# Fitting an antibody to a charged helical surface

How do you bind a surface where acids and bases sit side by side, with small nonpolar patches between them? Covering a charge strips away its water, and a partner that suits one residue may repel the next. An Hpt domain-containing protein from Nitrosomonadales poses this problem across a helical face and a neighbouring loop.

The target sequence: MIDANTEGLRENGRQTSATAPVDVNVLKKLVGDDEAMIRELLHEFRLSSSGIAAELRAACAAGQATAAGALAHKLKSPARSVGALALGELCEKMEKAGKAGDTATLTMLLAGFELELAGVERFLEGRLS

Our binder is an antibody Fv with a heavy chain (HC) and a light chain (LC), each numbered sequentially.

The starting design: VH: QVQLVQSGAEVKKPGASVKVSCKASGYTLTGYYLSWVRQAPGQGLEWMGVIFRSGSAWYAQKLQGRVTMTTDTSTSTAYMELRSLRSDDTAVYYCAREDTRGLDVWGQGTTVTVSS VL: DIQMTQSPSSLSASVGDRVTITCRASEDIYKLLSWYQQKPGKAPKLLIYAASILHTGVPSRFSGSGSGTDFTLTISSLQPEDFATYYCQQNLFRVTFGQGTKLEIK

Modelled complex:
Amino acid sequence: MIDANTEGLRENGRQTSATAPVDVNVLKKLVGDDEAMIRELLHEFRLSSSGIAAELRAACAAGQATAAGALAHKLKSPARSVGALALGELCEKMEKAGKAGDTATLTMLLAGFELELAGVERFLEGRLS
Amino acid sequence: QVQLVQSGAEVKKPGASVKVSCKASGYTLTGYYLSWVRQAPGQGLEWMGVIFRSGSAWYAQKLQGRVTMTTDTSTSTAYMELRSLRSDDTAVYYCAREDTRGLDVWGQGTTVTVSS
Amino acid sequence: DIQMTQSPSSLSASVGDRVTITCRASEDIYKLLSWYQQKPGKAPKLLIYAASILHTGVPSRFSGSGSGTDFTLTISSLQPEDFATYYCQQNLFRVTFGQGTKLEIK
Repeated sequence: MIDANTEGLRENGRQTSATAPVDVNVLKKLVGDDEAMIRELLHEFRLSSSGIAAELRAACAAGQATAAGALAHKLKSPARSVGALALGELCEKMEKAGKAGDTATLTMLLAGFELELAGVERFLEGRLS
Repeated sequence: QVQLVQSGAEVKKPGASVKVSCKASGYTLTGYYLSWVRQAPGQGLEWMGVIFRSGSAWYAQKLQGRVTMTTDTSTSTAYMELRSLRSDDTAVYYCAREDTRGLDVWGQGTTVTVSS
Repeated sequence: DIQMTQSPSSLSASVGDRVTITCRASEDIYKLLSWYQQKPGKAPKLLIYAASILHTGVPSRFSGSGSGTDFTLTISSLQPEDFATYYCQQNLFRVTFGQGTKLEIK
């Protein structure tokens, strides 16, 4: 079932379809044009986001709304810091749904989160290889 | 050996449904994404959707409402069901494993023919 | 959706020729482009990912280049087994394929 919440989520989750999953200019504003540092920070994010996402999937599958919200919170700031802004927005929505105990909304948001995370993972594979 | 083996050819009438299976071996199904891609006779490849590691799915916009993609982890098998079949759904249907590099392992294809 | 346009739609070439196939995206896709080879009656096979990186087992005569909207696949010295249809694919947002380029023996 696709409803207005799913369409709103997509609109809120990404400002435009052409926007990169990771806006590296965000890191450049934080650390300058230091390519070695940028690559190190992106690599650290790649590892941490993979681990947090695995736990988030497990929490959602187990119906553990509070745990899922906490994991989304844990990923939110790192995502925003490296320029994965759409992913960060989804994390905020999932955090809010988790705090409300709203497992139905968490399940709906998880599909959009997976789509955005896949784009981030593909971008990082190409950027860091 | 990593492989994807699909169910056999199907002949269907308009309005019916078809459910194609895709059995994975040599790897853990939930460790990768799984996409479904179809190809009408003489035509190019058309992406239908993806099953994420969580079991959630995301579908091509033109197929929304008609397609369901699922997995059964106990049998290492993925399924694609297409409902309300039309003659222009006649195609070869592929499942393909996806990681960050692309669709690196493909099933052999399942021919679905929709005719009155 | 992001539209992918390949050129040419078909071409004839001889063994030993250098062949170039182009792919243009309707929007900036960075380096998020893959190339596939498909022979009649067979499933596609991944050749190149991230615009320029050869997939495991792909011969070095294949190469890819480009970023942004313009991409190329080059076969430096065409072999008999390279006659096939080639597809580009973007995976920035909701995978889309180019319409294909059929490479035929001259």

Every structure and binding outcome here is computed, and none comes from an assay. Each variant is compared with the parent sequence, meaning the best design so far.

## HC Ser54→Glu

Ser54, in CDR-H2, rests against target Arg57 and hydrogen-bonds to target Glu114 through both backbone and side chain. Does glutamate here do anything to binding at all?

Yes, it weakens predicted binding, and we keep serine. No reliable pose emerges, but replacing a hydrogen-bond donor with an acid probably repels Glu114.

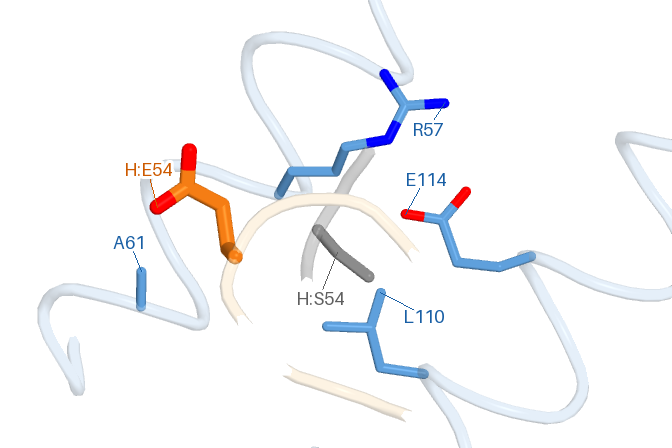
HC Ser54→Glu near target Arg57 and Glu114, with the old side chain gray, the new one orange and target residues blue. Only one of the repeated predictions is pictured each time, with dashes for its possible hydrogen bonds; the description keeps to bonds found in a majority of the models.

## LC Asn91→Arg

Asn91, in CDR-L3, lies against target Arg122 and hydrogen-bonds to it through its backbone. How does arginine alter the way the binder recognises the target?

Predicted recognition improves, and this becomes the parent sequence. Arg91 keeps both contacts but brings two positive charges together, while LC Glu27 loses its hydrogen bond to target Ser17. These contacts do not explain the gain.

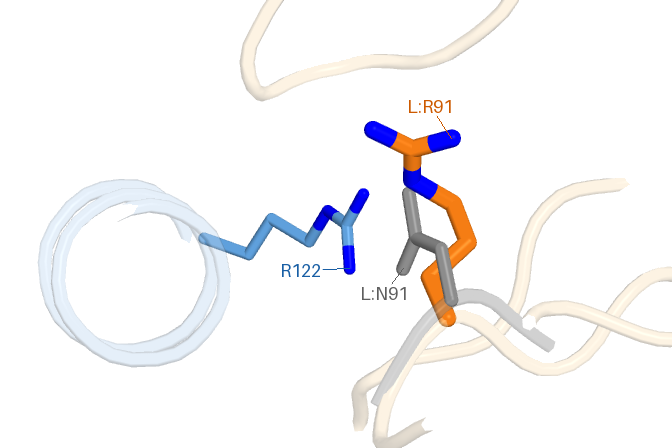
LC Asn91→Arg beside target Arg122.

## HC Phe52→Trp

Phe52, in CDR-H2, presses against target Glu114 and Leu115. Does tryptophan weaken the interaction?

Yes, the modelled interaction weakens sharply, so phenylalanine stays. The variant cannot be placed with confidence; perhaps the larger ring lacks room against the helix.

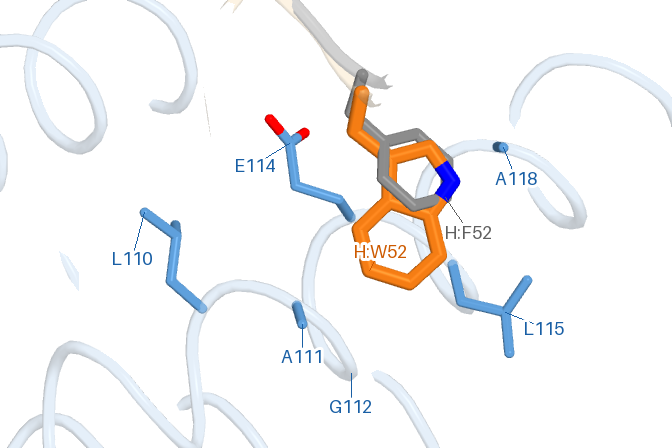
HC Phe52→Trp, overlaid on the parent pose near target Glu114 and Leu115.

## LC Arg91→Lys

Arg91 sits against target Arg122, with a backbone hydrogen bond to it. Suppose someone swaps in lysine. Is that an upgrade?

No, it is a large predicted downgrade, with no dependable pose, and arginine remains. Since both are positive, arginine's advantage over lysine and asparagine may come from its flat guanidinium group.

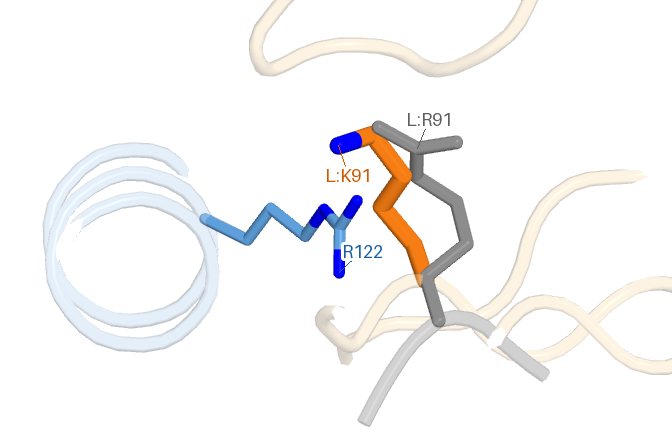
LC Arg91→Lys, overlaid on the parent pose beside target Arg122.

## HC Phe52→His

Return to Phe52 and its contacts with target Glu114 and Leu115. Would histidine help or hurt?

It is predicted to hurt badly, leaving the pose uncertain, so we retain phenylalanine. Taken with tryptophan, this suggests a need for a nonpolar ring of just that size.

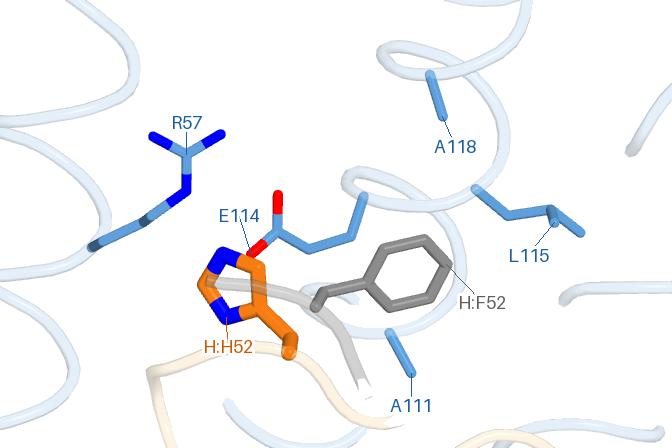
HC Phe52→His, overlaid on the parent pose near target Glu114 and Leu115.

## HC Tyr33→Ser

Tyr33, in CDR-H1, touches target Ala118 and hydrogen-bonds to target Glu121. Does serine make any difference to binding?

Yes, computed binding strengthens, and we carry the mutation forward. Ser33 has no lasting target contact, though LC Glu27 regains its bond to target Ser17. Removing the ring may let the antibody settle better, but the local contacts offer no explanation.

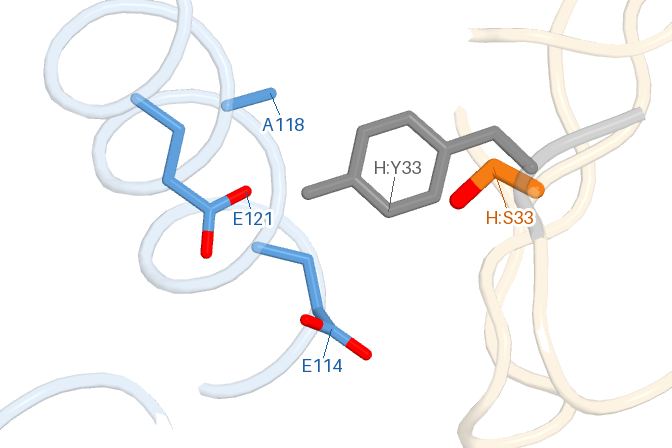
HC Tyr33→Ser near target Ala118 and Glu121.

## LC Tyr49→Arg

Tyr49, a framework residue, only grazes target Glu125. How does arginine change recognition?

Predicted recognition worsens, so tyrosine stays. Arg49 finds no stable partner despite the nearby acid. Other LC residues gain contacts with target Gln15 and Phe123 but lose some with target Ser17, Thr19 and Pro21, possibly a poor trade.

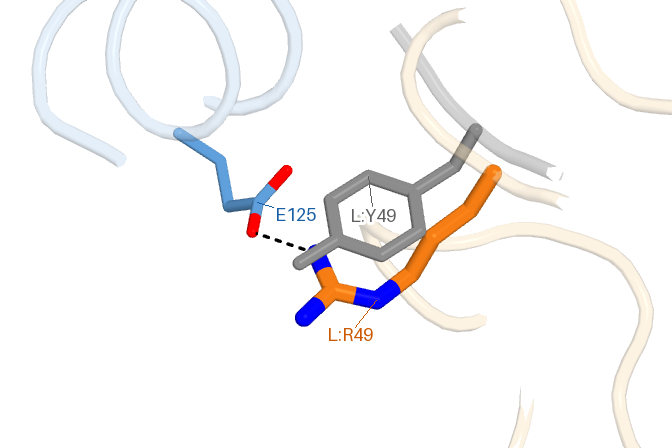
LC Tyr49→Arg near target Glu125.

## HC Ser56→Phe

Ser56, in CDR-H2, sits against target Ala111. Does phenylalanine loosen the interaction?

Yes, severely in the prediction, and we keep serine. The ring reaches target Ile2, Thr107, Leu110 and Ala111, while HC Trp58 loses contact with target Gly112. The added bulk may win its own contacts by disturbing a neighbour's fit.

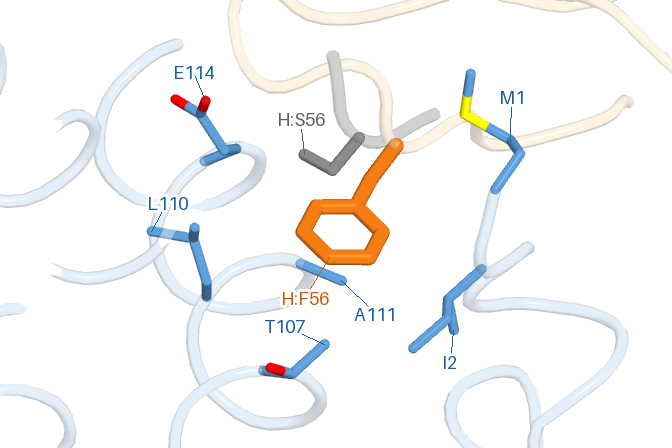
HC Ser56→Phe among target Ile2, Thr107, Leu110 and Ala111.

## HC Glu98→Thr

Glu98, in CDR-H3, forms a salt bridge with target Arg122. Suppose we put threonine there. Would that be an upgrade?

No, it is a steep computed downgrade, so glutamate remains. No trustworthy pose results. Short, neutral threonine cannot form the bridge, which may matter especially with LC Arg91 also close to Arg122.

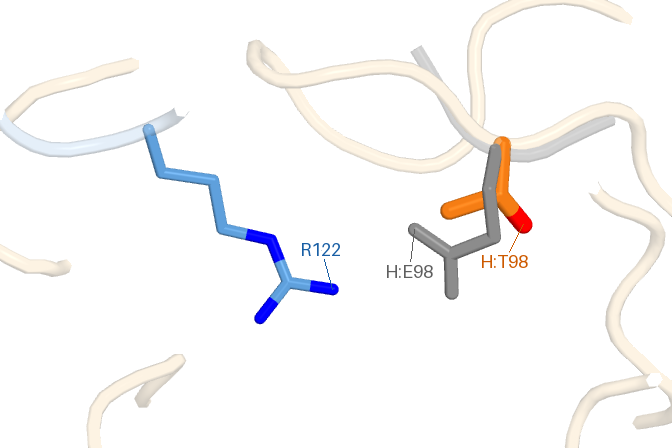
HC Glu98→Thr, overlaid on the parent pose beside target Arg122.

## LC Phe93→Arg

Phe93, in CDR-L3, now leans on target Arg14, Thr16 and Leu115. Would arginine help or hurt?

It helps predicted binding greatly, giving us a new parent sequence. Arg93 lies along target Leu115 and Glu116, forms a salt bridge with Glu116 and hydrogen-bonds to the backbone of target Thr19. Its own backbone bonds to target Arg122. LC Glu27 loses its bond to target Ser17, but a long stem for packing and a charged tip for pairing seem to outweigh that.

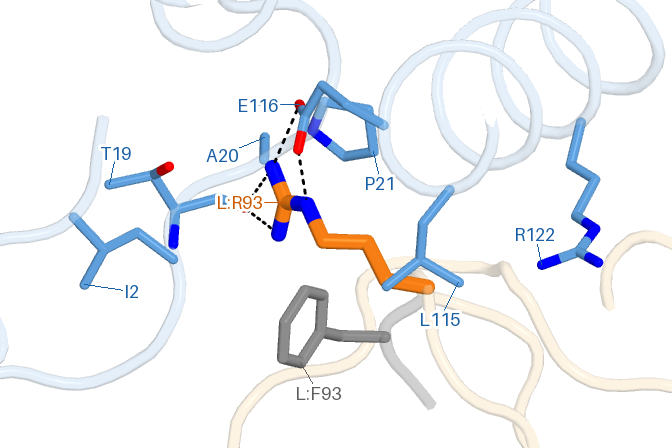
LC Phe93→Arg among target Thr19, Leu115, Glu116 and Arg122.

## LC Arg93→Lys

Arg93 links target Thr19 in the loop with Leu115, Glu116 and Arg122 on the target's helix. Does lysine do anything to binding?

Yes, modelled binding falls sharply, and arginine stays. The pose shifts, Lys93 merely brushes Arg122, and LC Tyr30 loses its bond to the backbone of target Ala18. Charge alone appears insufficient without arginine's broader array of hydrogen-bond donors.

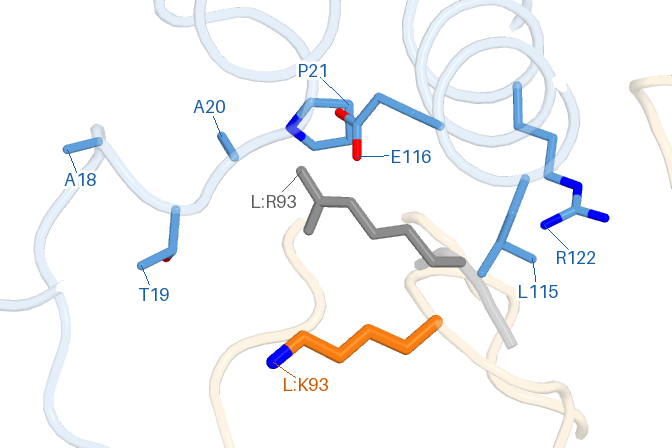
LC Arg93→Lys near target Thr19, Glu116 and Arg122.

## LC Val95→Gln

Val95, in CDR-L3, hardly reaches target Arg122. How does glutamine alter recognition?

Predicted recognition is essentially unchanged, and we keep valine. Gln95 makes the same glancing contact, so this position probably contributes little directly.

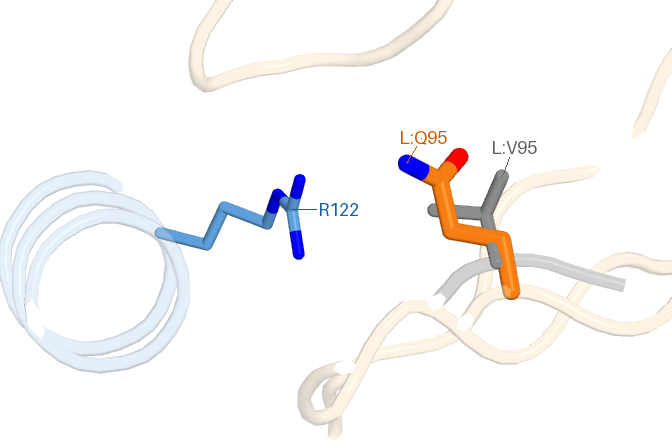
LC Val95→Gln near target Arg122.

## HC Thr100→Gln

Thr100, in CDR-H3, nestles against target Glu121 and Glu125. Does glutamine weaken the interaction?

No, the computed interaction is about the same, and the parent sequence stands. Gln100 keeps both contacts and adds target Arg122, suggesting that either neutral polar side chain serves.

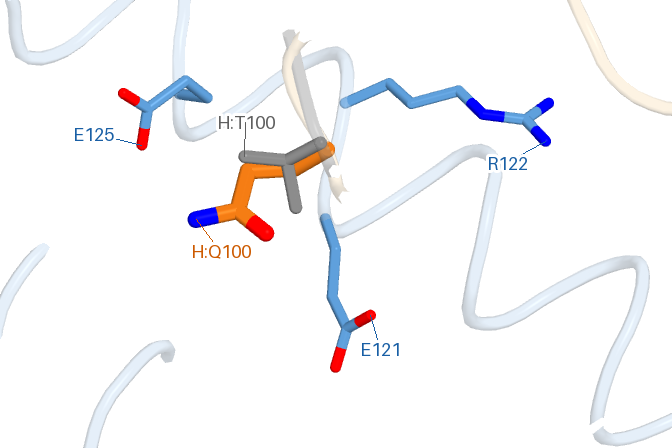
HC Thr100→Gln beside target Glu121, Arg122 and Glu125.

## HC Arg53→Thr

Arg53, in CDR-H2, makes a salt bridge with target Glu121 but also lies against the like-charged target Arg57. Would swapping in threonine be an upgrade?

No, it is a predicted downgrade, so arginine remains. Thr53 only skims target Arg57 and Glu114. The lost bridge apparently costs more than any relief from repulsion repays.

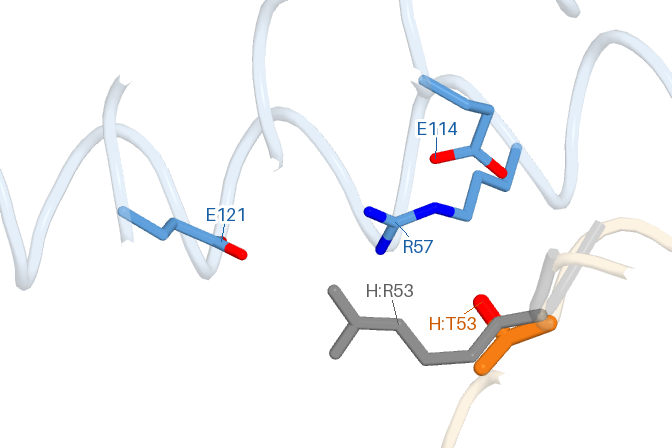
HC Arg53→Thr near target Arg57, Glu114 and Glu121.

## LC Tyr30→Ser

Tyr30, in CDR-L1, covers target Thr19 and Ala20 and hydrogen-bonds to the target backbone at Ala18 and Ala20. Would serine help or hurt?

Neither, really, in the prediction, and tyrosine stays. Ser30 gives up those contacts and just grazes target Phe123. Bonds to a possibly mobile loop may be worth little more than bonds to water.

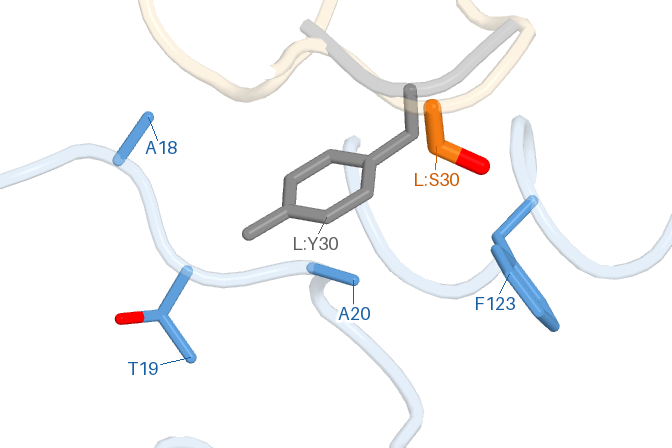
LC Tyr30→Ser near target Ala18, Thr19, Ala20 and Phe123.

## LC Arg93→Gln

Arg93 pairs with target Glu116 and also engages target Thr19, Leu115 and Arg122. Does glutamine affect binding at all?

Yes, it weakens predicted binding greatly, so we keep arginine. Gln93 retains only a faint touch on Leu115. Shorter and uncharged, it presumably cannot span loop and helix.

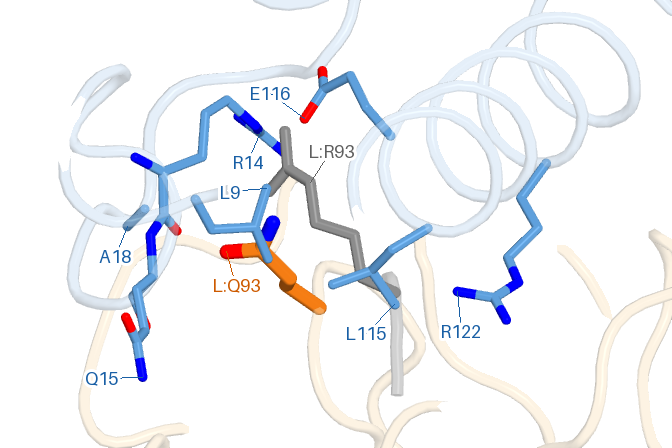
LC Arg93→Gln near target Leu115, Glu116 and Arg122.

## What does this target want from a binder?

The best design carries HC Tyr33→Ser/LC Asn91→Arg/LC Phe93→Arg. Its predicted binding is far better than the starting design's, and its interface is modelled with confidence.

The final sequence: VH: QVQLVQSGAEVKKPGASVKVSCKASGYTLTGYSLSWVRQAPGQGLEWMGVIFRSGSAWYAQKLQGRVTMTTDTSTSTAYMELRSLRSDDTAVYYCAREDTRGLDVWGQGTTVTVSS VL: DIQMTQSPSSLSASVGDRVTITCRASEDIYKLLSWYQQKPGKAPKLLIYAASILHTGVPSRFSGSGSGTDFTLTISSLQPEDFATYYCQQRLRRVTFGQGTKLEIK

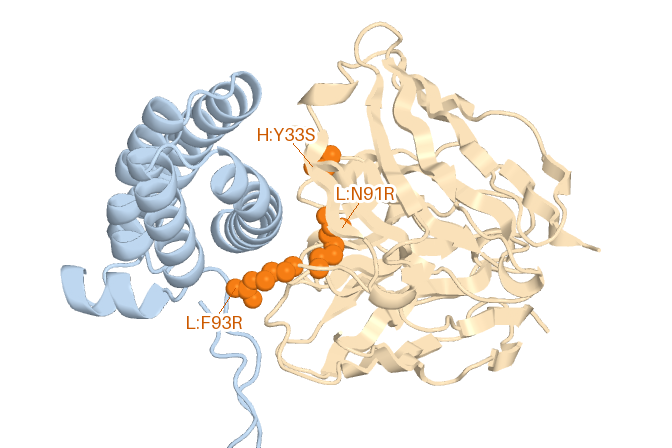
The whole final complex, with the target pale blue, the binder pale orange and the mutated side chains as orange spheres.

The predictions favor arginine at LC 93, reaching target Glu116 and the loop backbone, and at LC 91, against target Arg122. They also favor keeping the salt bridges from HC Glu98 to target Arg122 and from HC Arg53 to target Glu121. Along the target helix from Ala111 to Leu115, they prefer phenylalanine at HC 52 and small serines at HC 54 and 56. Serine also beats tyrosine at HC 33, while LC 30, LC 95 and HC 100 each tolerate the one replacement tried.

They argue against an acid facing target Glu114, a bulky ring at HC 56, tryptophan or histidine at HC 52, arginine at LC 49, and lysine at LC 91 or 93. On this surface, the shape that carries a charge appears to matter as much as its sign.